The target is a fungal killer toxin Kp4 domain-containing protein.

Target sequence: MHFTTLIASAVLALGVSAEGINCHGSSNCANAGFKLTGLLRTAQDLNDNKWYYNGQHIACWQALDKTGFCAFLQNTGGLPGKDIKKLLQELVNHGCAKCGSVPAFYPSDNDIKSHGMLTVNYVSKTNCNGLC

Starting antibody Fv, numbered sequentially along each chain: VH: QVQLVQSGAEVKKPGASVKVSCKVSGYTFGSYEIHWVRQAPGKGLEWMGGFEPIFSDAIYAQKFQGRVTMTEDTSTDTAYMELSSLRSEDTAVYYCATESWLSPIKGALLPWGRGTLVTVSS VL: QSALTQPPSASGSPGQSVTISCTGTSSDIGGYNFVSWYQQHPGKAPKLMIYEVSKRPSGVPDRFSGSKSGNTASLTVSGLQAEDEADYYCSSFVVGEDIWVFGTGTKVTVL

This is the structural model for those sequences.
Amino acid sequence: MHFTTLIASAVLALGVSAEGINCHGSSNCANAGFKLTGLLRTAQDLNDNKWYYNGQHIACWQALDKTGFCAFLQNTGGLPGKDIKKLLQELVNHGCAKCGSVPAFYPSDNDIKSHGMLTVNYVSKTNCNGLC
Amino acid sequence: QVQLVQSGAEVKKPGASVKVSCKVSGYTFGSYEIHWVRQAPGKGLEWMGGFEPIFSDAIYAQKFQGRVTMTEDTSTDTAYMELSSLRSEDTAVYYCATESWLSPIKGALLPWGRGTLVTVSS
Amino acid sequence: QSALTQPPSASGSPGQSVTISCTGTSSDIGGYNFVSWYQQHPGKAPKLMIYEVSKRPSGVPDRFSGSKSGNTASLTVSGLQAEDEADYYCSSFVVGEDIWVFGTGTKVTVL
Repeated sequence: MHFTTLIASAVLALGVSAEGINCHGSSNCANAGFKLTGLLRTAQDLNDNKWYYNGQHIACWQALDKTGFCAFLQNTGGLPGKDIKKLLQELVNHGCAKCGSVPAFYPSDNDIKSHGMLTVNYVSKTNCNGLC
Repeated sequence: QVQLVQSGAEVKKPGASVKVSCKVSGYTFGSYEIHWVRQAPGKGLEWMGGFEPIFSDAIYAQKFQGRVTMTEDTSTDTAYMELSSLRSEDTAVYYCATESWLSPIKGALLPWGRGTLVTVSS
Repeated sequence: QSALTQPPSASGSPGQSVTISCTGTSSDIGGYNFVSWYQQHPGKAPKLMIYEVSKRPSGVPDRFSGSKSGNTASLTVSGLQAEDEADYYCSSFVVGEDIWVFGTGTKVTVL
């Protein structure tokens, strides 16, 4: 039956719909104290209209020794706080407990070479320019 | 297909410094950590430290604190390990190896470079 | 930071099994499930055989298996073949201290 062919055509029409989100990161992401849901809660205080750029520590969970876990952008043109909040929620909805990455234009365009991604990962020297 | 290409063998005198390079290809956006592991002749593997290129963060094994510097030139994706005040016991093969942030493989190093022999002799 | 303790050698005949131990402490092997095993042939770089105690990367045959009990991890090579003759190193990653600890190494000889 051509029904499955039509489903495949719908996938092709949507472009890249492969694995968009991953829950991977540094081996330090096994940290027992850090939870992605806590970072998402902290990130609710981001200004929706403020723009963030690659390499900025947008929101962080910081341990006593200044190590921690931060949200930051990679290979993007920048994103506003409202999009950061949305993408962090997408990581949590996907089931990531600690670390992970989500395409900046998820789910409509998962090409990270073109649009980059939002990453939550371990940072050995946190810089609380955003929220802690 | 990630590739790590290391610089060639070096011979140094005691007290000198050596800078070994490791060109990384096949990763995108600096989403990896690079680690340096050495192996003296007939001996085991010894972790020297690691470097994260996005934030230029380095962490060194306590034994090498003050003698080692790890860097990366992100424009060429080339990592460097520089070891100063060389002694004869620093004679070893020096490996670079990576851990990908985008891979499910955790707590392990994959892939490894071929190694760079550094010989320290008077 | 002490190296993980491995026997210096082990041997077996083709088709037999060899088990290599890797003993650490509650701060490394006992504290985390980040135990890995590397195979190293002479003149070659280490090759990852096992990660996260018991997982195999793609391309590693299932005759290589790993396990852990308390502070001791084990690598078992079943159906021993000539090409399994190599040095084997365990390692442990210690979360939060950002250190890698390698074992002392075991030379496996195929008789």

All structures and binding effects here are computational predictions, not experimental measurements.

## Variant 1

Heavy-chain D57, in CDR-H2, only grazes target S124 and K125. What does the larger ring of D57Y do?

Prediction: The variant ranks far lower than the parent sequence and cannot be placed reliably on the target. Either the added bulk or the loss of negative charge near target K125 may be responsible.

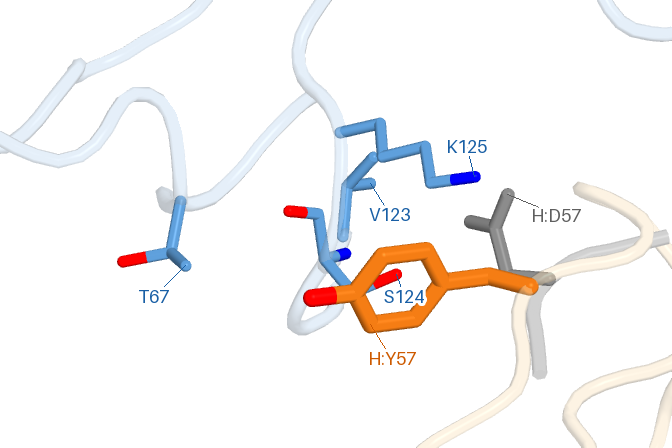
Heavy-chain D57Y overlaid on the parent pose near target S124 and K125, with the old side chain gray, the new one orange and target residues blue. Each close-up shows one of several predicted models, with close polar atoms joined by dashes; the text goes by what most predictions agree on, which may be fewer bonds.

## Variant 2

In CDR-H3, heavy-chain W101 rests against target G25, S26, F72 and N121, with a backbone-to-backbone hydrogen bond to G25. How does W101Q fare?

Prediction: Predicted binding is greatly reduced, and no clear binding mode emerges. Glutamine offers the same backbone, so the missing ingredient is probably tryptophan's broad ring.

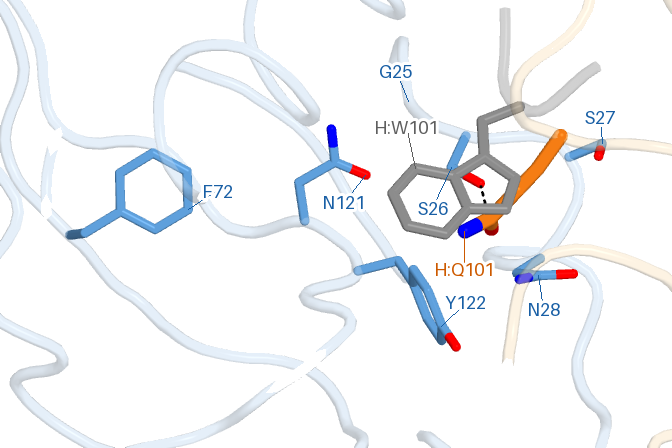
Heavy-chain W101Q beside target G25, S26, F72 and N121.

## Variant 3

Heavy-chain D57 lies near target S124 and K125, while heavy-chain S103 in CDR-H3 brushes target H24. What happens with D57R and S103T?

Prediction: The pair ranks far worse, leaving the antibody's position uncertain. Arginine could repel target K125, although its effect cannot be separated from that of S103T.

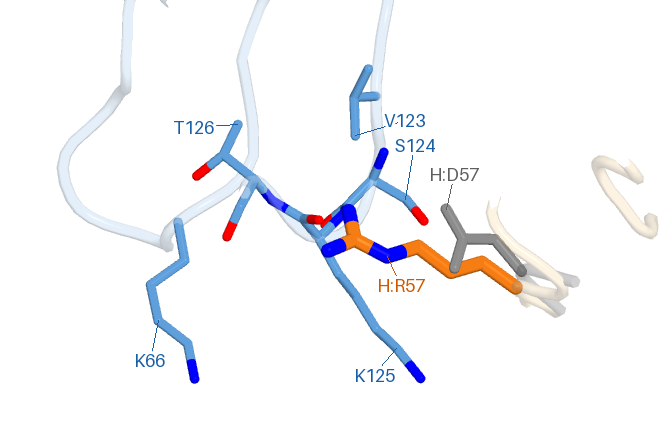
Heavy-chain D57R overlaid on the parent pose near target K66, S124 and K125.

## Variant 4

On the heavy chain, S31 in CDR-H1 hydrogen-bonds to target Q74, D57 skims target S124 and K125, and I59 in CDR-H2 leans on target S124. What do S31T, D57L and I59F do together?

Prediction: This is a much poorer predicted binder, with no dependable pose. It again removes the charge at heavy-chain 57, but either of the other enlarged side chains could also interfere.

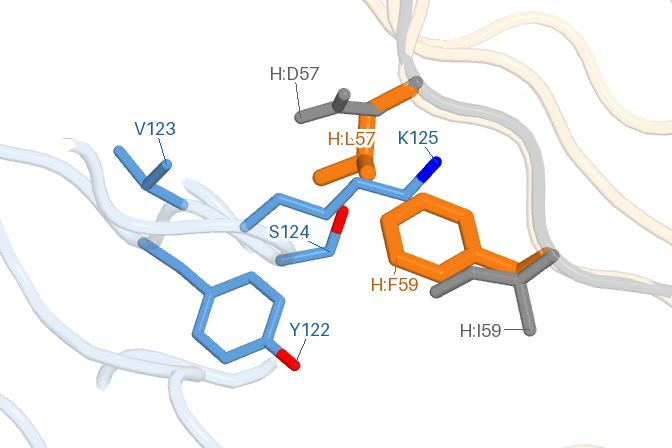
Heavy-chain D57L and I59F overlaid on the parent pose beside target S124 and K125.

## Variant 5

Heavy-chain I59 meets target S124. In CDR-H3, heavy-chain S100 grazes target G25, and heavy-chain L102 lightly contacts target N22, H24, S101 and M117. How do I59A, S100K and L102F rank?

Prediction: They rank far lower, and the complex is poorly defined. Lost packing from alanine or a misplaced charge from lysine might contribute, but no change is isolated.

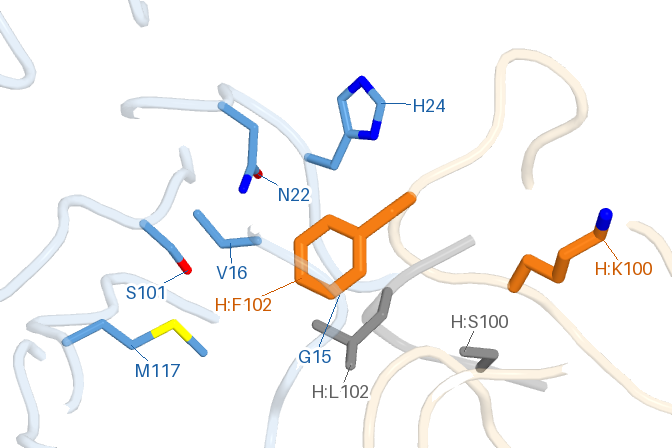
Heavy-chain L102F and S100K with target N22, H24 and M117.

## Variant 6

Heavy-chain E33 in CDR-H1 hydrogen-bonds to target S26, and heavy-chain F55 in CDR-H2 nestles against target G55, H57, F72 and V123. What follows from E33Y and F55W?

Prediction: The changes are predicted to weaken binding sharply, with no trustworthy placement. One or both larger side chains may not fit.

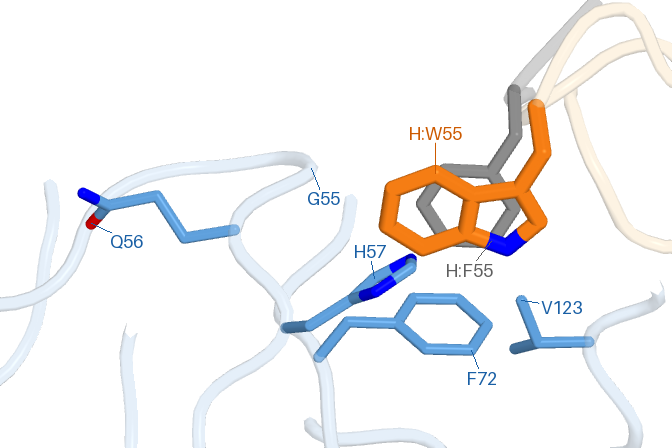
Heavy-chain F55W overlaid on the parent pose near target G55, H57, F72 and V123.

## Variant 7

Light-chain F34, in CDR-L1, sits against the helical target residues S27 and A30. What is the effect of F34L?

Prediction: Predicted binding is improved, and this variant becomes the parent sequence. Leucine only brushes those residues, while heavy-chain E99 gains packing against target S27. The smaller side chain may let the neighbouring CDR-H3 settle closer.

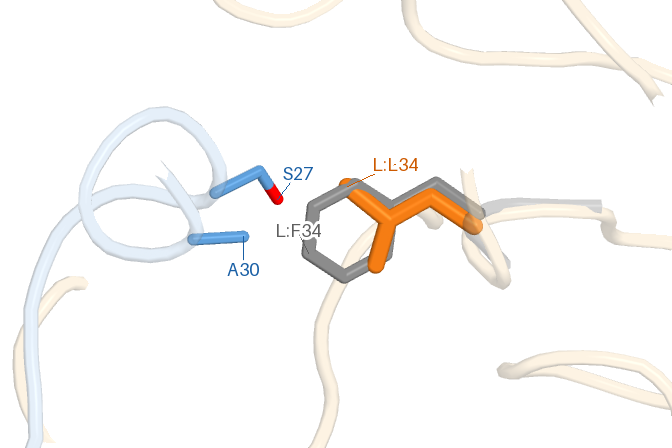
Light-chain F34L near target S27 and A30, with the earlier antibody overlaid on the new pose.

## Variant 8

Heavy-chain E33 hydrogen-bonds to target S26. In CDR-H3, heavy-chain K106 bonds to the backbone of target G25, while heavy-chain L110 has no persistent target contact. What about E33I, K106A and L110R?

Prediction: The variant ranks far worse than the new parent sequence. The pose shifts and both hydrogen bonds vanish, leaving isoleucine just reaching target S26 and alanine target S27. Heavy-chain L102 gains packing with target M117, but heavy-chain E99 loses its packing with target S27. The missing polar bonds are a plausible cause, though the arginine may matter too.

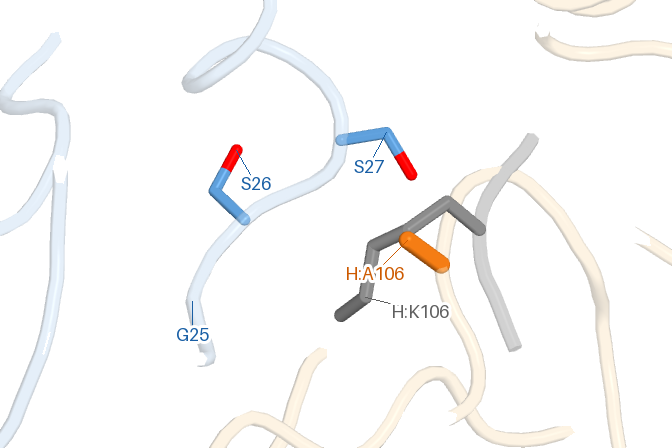
Heavy-chain K106A beside target G25, S26 and S27.

## Variant 9

Heavy-chain S31 hydrogen-bonds to target Q74, and heavy-chain S103 skims target H24. How do S31G and S103H perform?

Prediction: Predicted binding is much reduced, and the binding mode is unresolved. Glycine removes a bonding hydroxyl and histidine adds bulk, so either could be at fault.

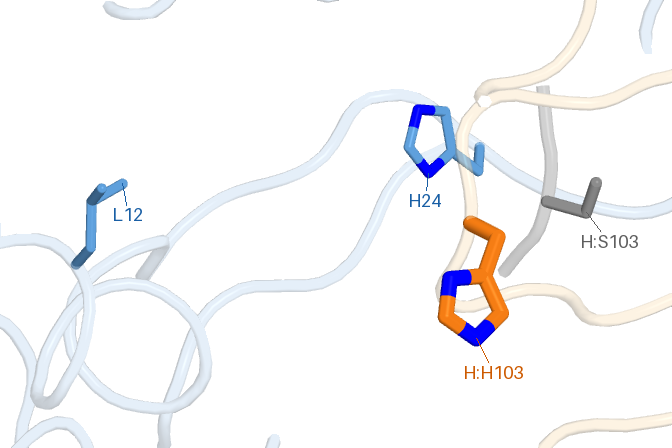
Heavy-chain S103H with target L12 and H24.

## Variant 10

Heavy-chain T28 in CDR-H1 just reaches target I112, while heavy-chain I54 in CDR-H2 lies against the target strand residues F72 and Q74. What do T28D and I54F bring?

Prediction: The pair ranks higher, and both changes join the parent sequence. Aspartate forms a salt bridge with target K113, and phenylalanine keeps the old contacts while extending to target G55. Either gain, or both, may outweigh heavy-chain E99 losing its packing and its bond to the backbone of target S27.

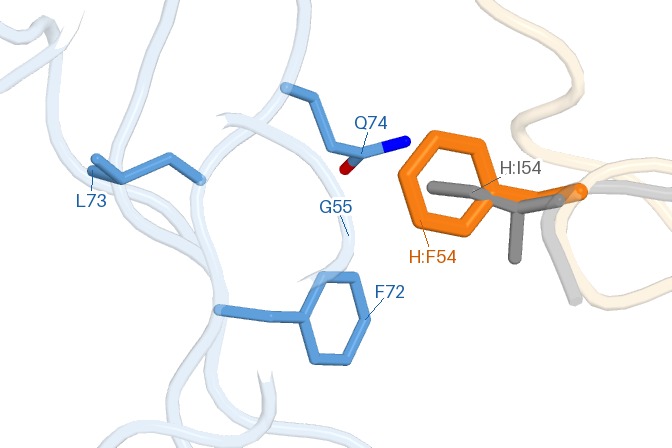
Heavy-chain I54F beside target G55, F72 and Q74.

## Variant 11

Heavy-chain D28 now pairs with target K113, and heavy-chain L102 sits loosely by target N22, H24, S101 and M117. Where do D28E and L102N land?

Prediction: They rank lower. Glutamate keeps the salt bridge, and light-chain L34 gains packing with target S27, but asparagine brushes only target N22 and H24. Less hydrophobic surface near target M117 may be the cost, though the longer acid could contribute.

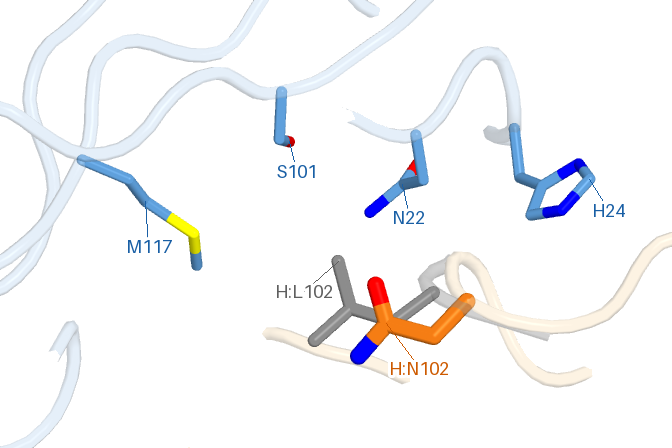
Heavy-chain L102N with target N22, H24, S101 and M117.

## Variant 12

Heavy-chain D28 makes the salt bridge to target K113, and heavy-chain F54 covers target G55, F72 and Q74. What happens with D28Y and F54L?

Prediction: The result is a poorer predicted binder. Tyrosine lies against target K113 and hydrogen-bonds to it, while leucine no longer covers target G55. The pose shifts, and light-chain V95 loses its packing with target N28. This suggests that the charge, the ring's reach, or both are useful.

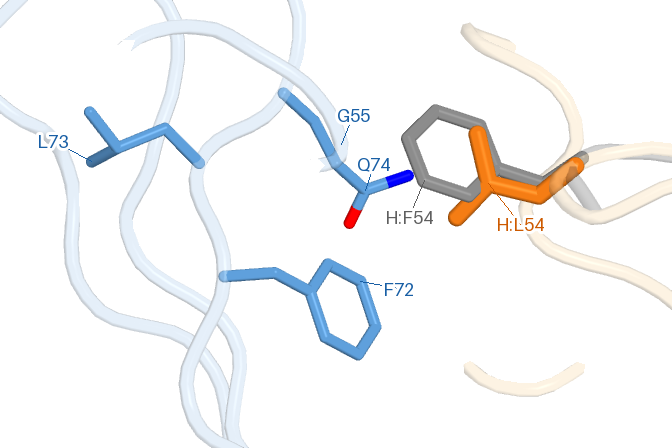
Heavy-chain F54L beside target G55, F72 and Q74.

## Variant 13

In heavy-chain CDR-H3, E99 hydrogen-bonds to target S27, S103 grazes target H24, and K106 bonds to the backbone of target G25. How do E99T, S103H and K106H fare?

Prediction: The trio ranks far worse and yields no convincing complex. The shorter replacements at 99 and 106 may fail to reach their polar partners, and S103H remains a suspect too.

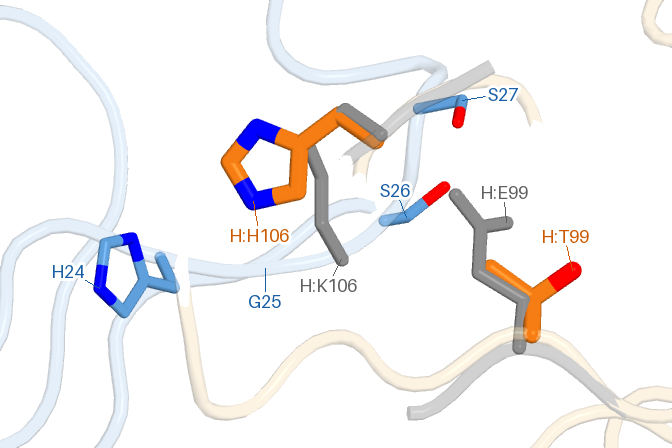
Heavy-chain K106H and E99T overlaid on the parent pose near target G25 and S27.

## Variant 14

Heavy-chain L102 lightly meets target N22, H24, S101 and M117, while light-chain F93 in CDR-L3 presses against target S27 and N28. What do heavy-chain L102Y and light-chain F93Q do?

Prediction: They are predicted to weaken binding greatly. Tyrosine makes a backbone hydrogen bond with target H24, bonds to Q74 and rests on M117, while glutamine bonds to target S27. Nearby residues gain packing too. However, heavy-chain G107 loses its backbone bond to target S27, and light-chain V95 its packing with target N28. Disruption around the lost light-chain ring may outweigh all the new contacts.

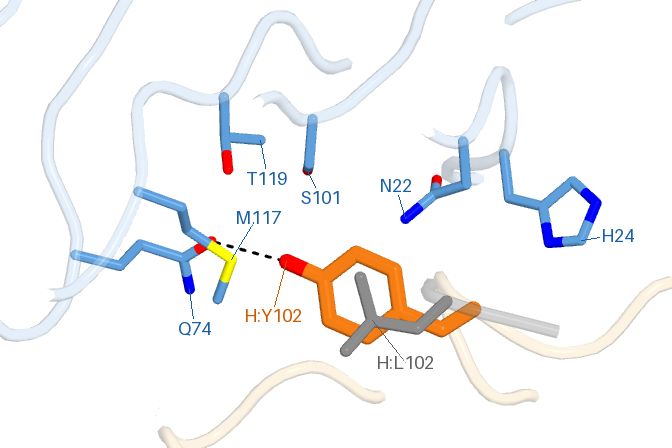
Heavy-chain L102Y with target H24, Q74 and M117.

## Variant 15

Heavy-chain P53, in CDR-H2, makes no lasting contact with the target. What does P53V do?

Prediction: It ranks worse. Valine also stays off the target, yet heavy-chain F29 loses its backbone bond to target Q74 and its packing with N75 and I112. Other heavy-chain contacts appear at target K113, S27 and G25. Removing the rigid proline may indirectly rearrange neighbouring loops.

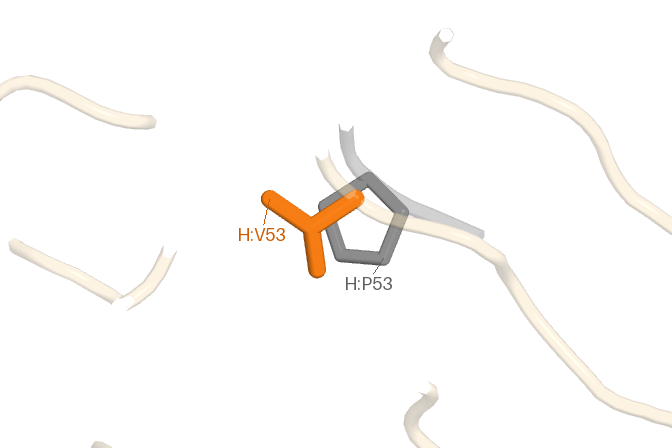
Heavy-chain P53V, with no target residue close enough to be drawn.

## Variant 16

Heavy-chain P53 sits off the target, heavy-chain S100 skims target G25, and heavy-chain L102 brushes target N22, H24, S101 and M117. How do P53V, S100D and L102F combine?

Prediction: Together they are predicted to strengthen binding, and all are kept. Phenylalanine settles against target N22 and M117 and makes a backbone hydrogen bond with N22, while valine and aspartate have no consistent target contact. Heavy-chain F29 also reaches target M117, and heavy-chain E52 and I59 engage target S124, although heavy-chain E33 loses its bond to target S26.

Fuller packing around target M117 is a plausible explanation, but context seems to matter: P53V alone ranks worse, and L102F also appears in the much lower-ranked variant 5.

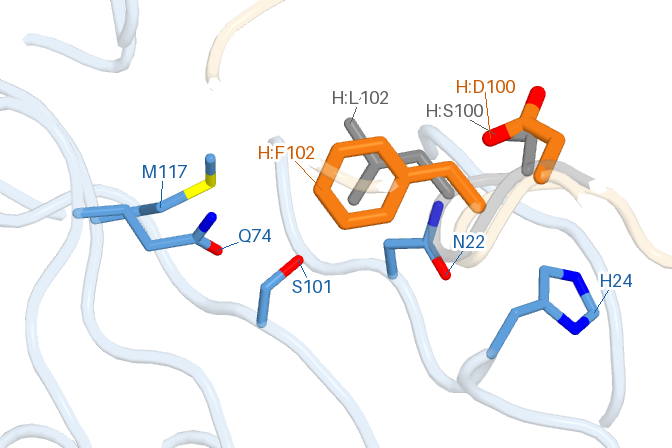
Heavy-chain L102F and S100D with target N22, H24 and M117.

## What the target wants

Variant 16 is the best overall and ranks far better than the starting antibody. It carries light-chain F34L and heavy-chain T28D, P53V, I54F, S100D and L102F.

Final sequence: VH: QVQLVQSGAEVKKPGASVKVSCKVSGYDFGSYEIHWVRQAPGKGLEWMGGFEVFFSDAIYAQKFQGRVTMTEDTSTDTAYMELSSLRSEDTAVYYCATEDWFSPIKGALLPWGRGTLVTVSS VL: QSALTQPPSASGSPGQSVTISCTGTSSDIGGYNLVSWYQQHPGKAPKLMIYEVSKRPSGVPDRFSGSKSGNTASLTVSGLQAEDEADYYCSSFVVGEDIWVFGTGTKVTVL

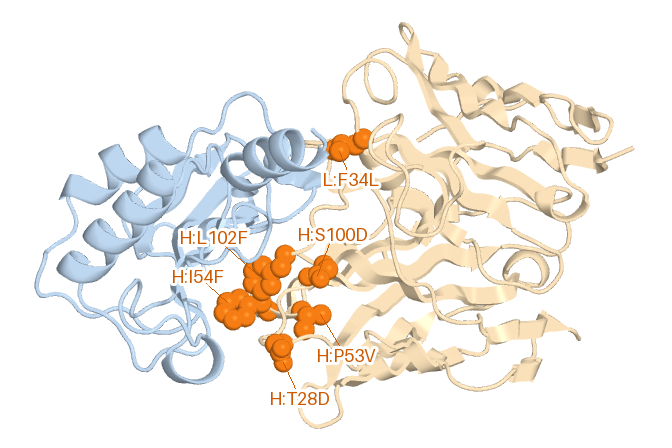
The whole final complex, with the target pale blue, the antibody pale orange and side chains that differ from the start as orange spheres.

The predictions favor an aromatic heavy-chain surface: F54, F55 and W101 around target F72, with F29 and F102 against target M117. They also favor acids near target lysines, with heavy-chain D28 by K113 and heavy-chain D57 by K125.

Polar partners complete the modelled interface. Heavy-chain S31 bonds to target Q74, while heavy-chain E99, K106 and G107 and light-chain G96 and D98 bond along target G25 to N28. Light-chain F93 and V95 supply hydrophobic packing there, and leucine is preferred to phenylalanine at light-chain 34.

The predictions argue against heavy-chain W101Q, D57Y and P53V on its own. Evidence from combined changes is less direct, but it discourages stripping polar partners from target G25 to S27, enlarging heavy-chain F55, or trading the light-chain F93 ring for a hydrogen bond.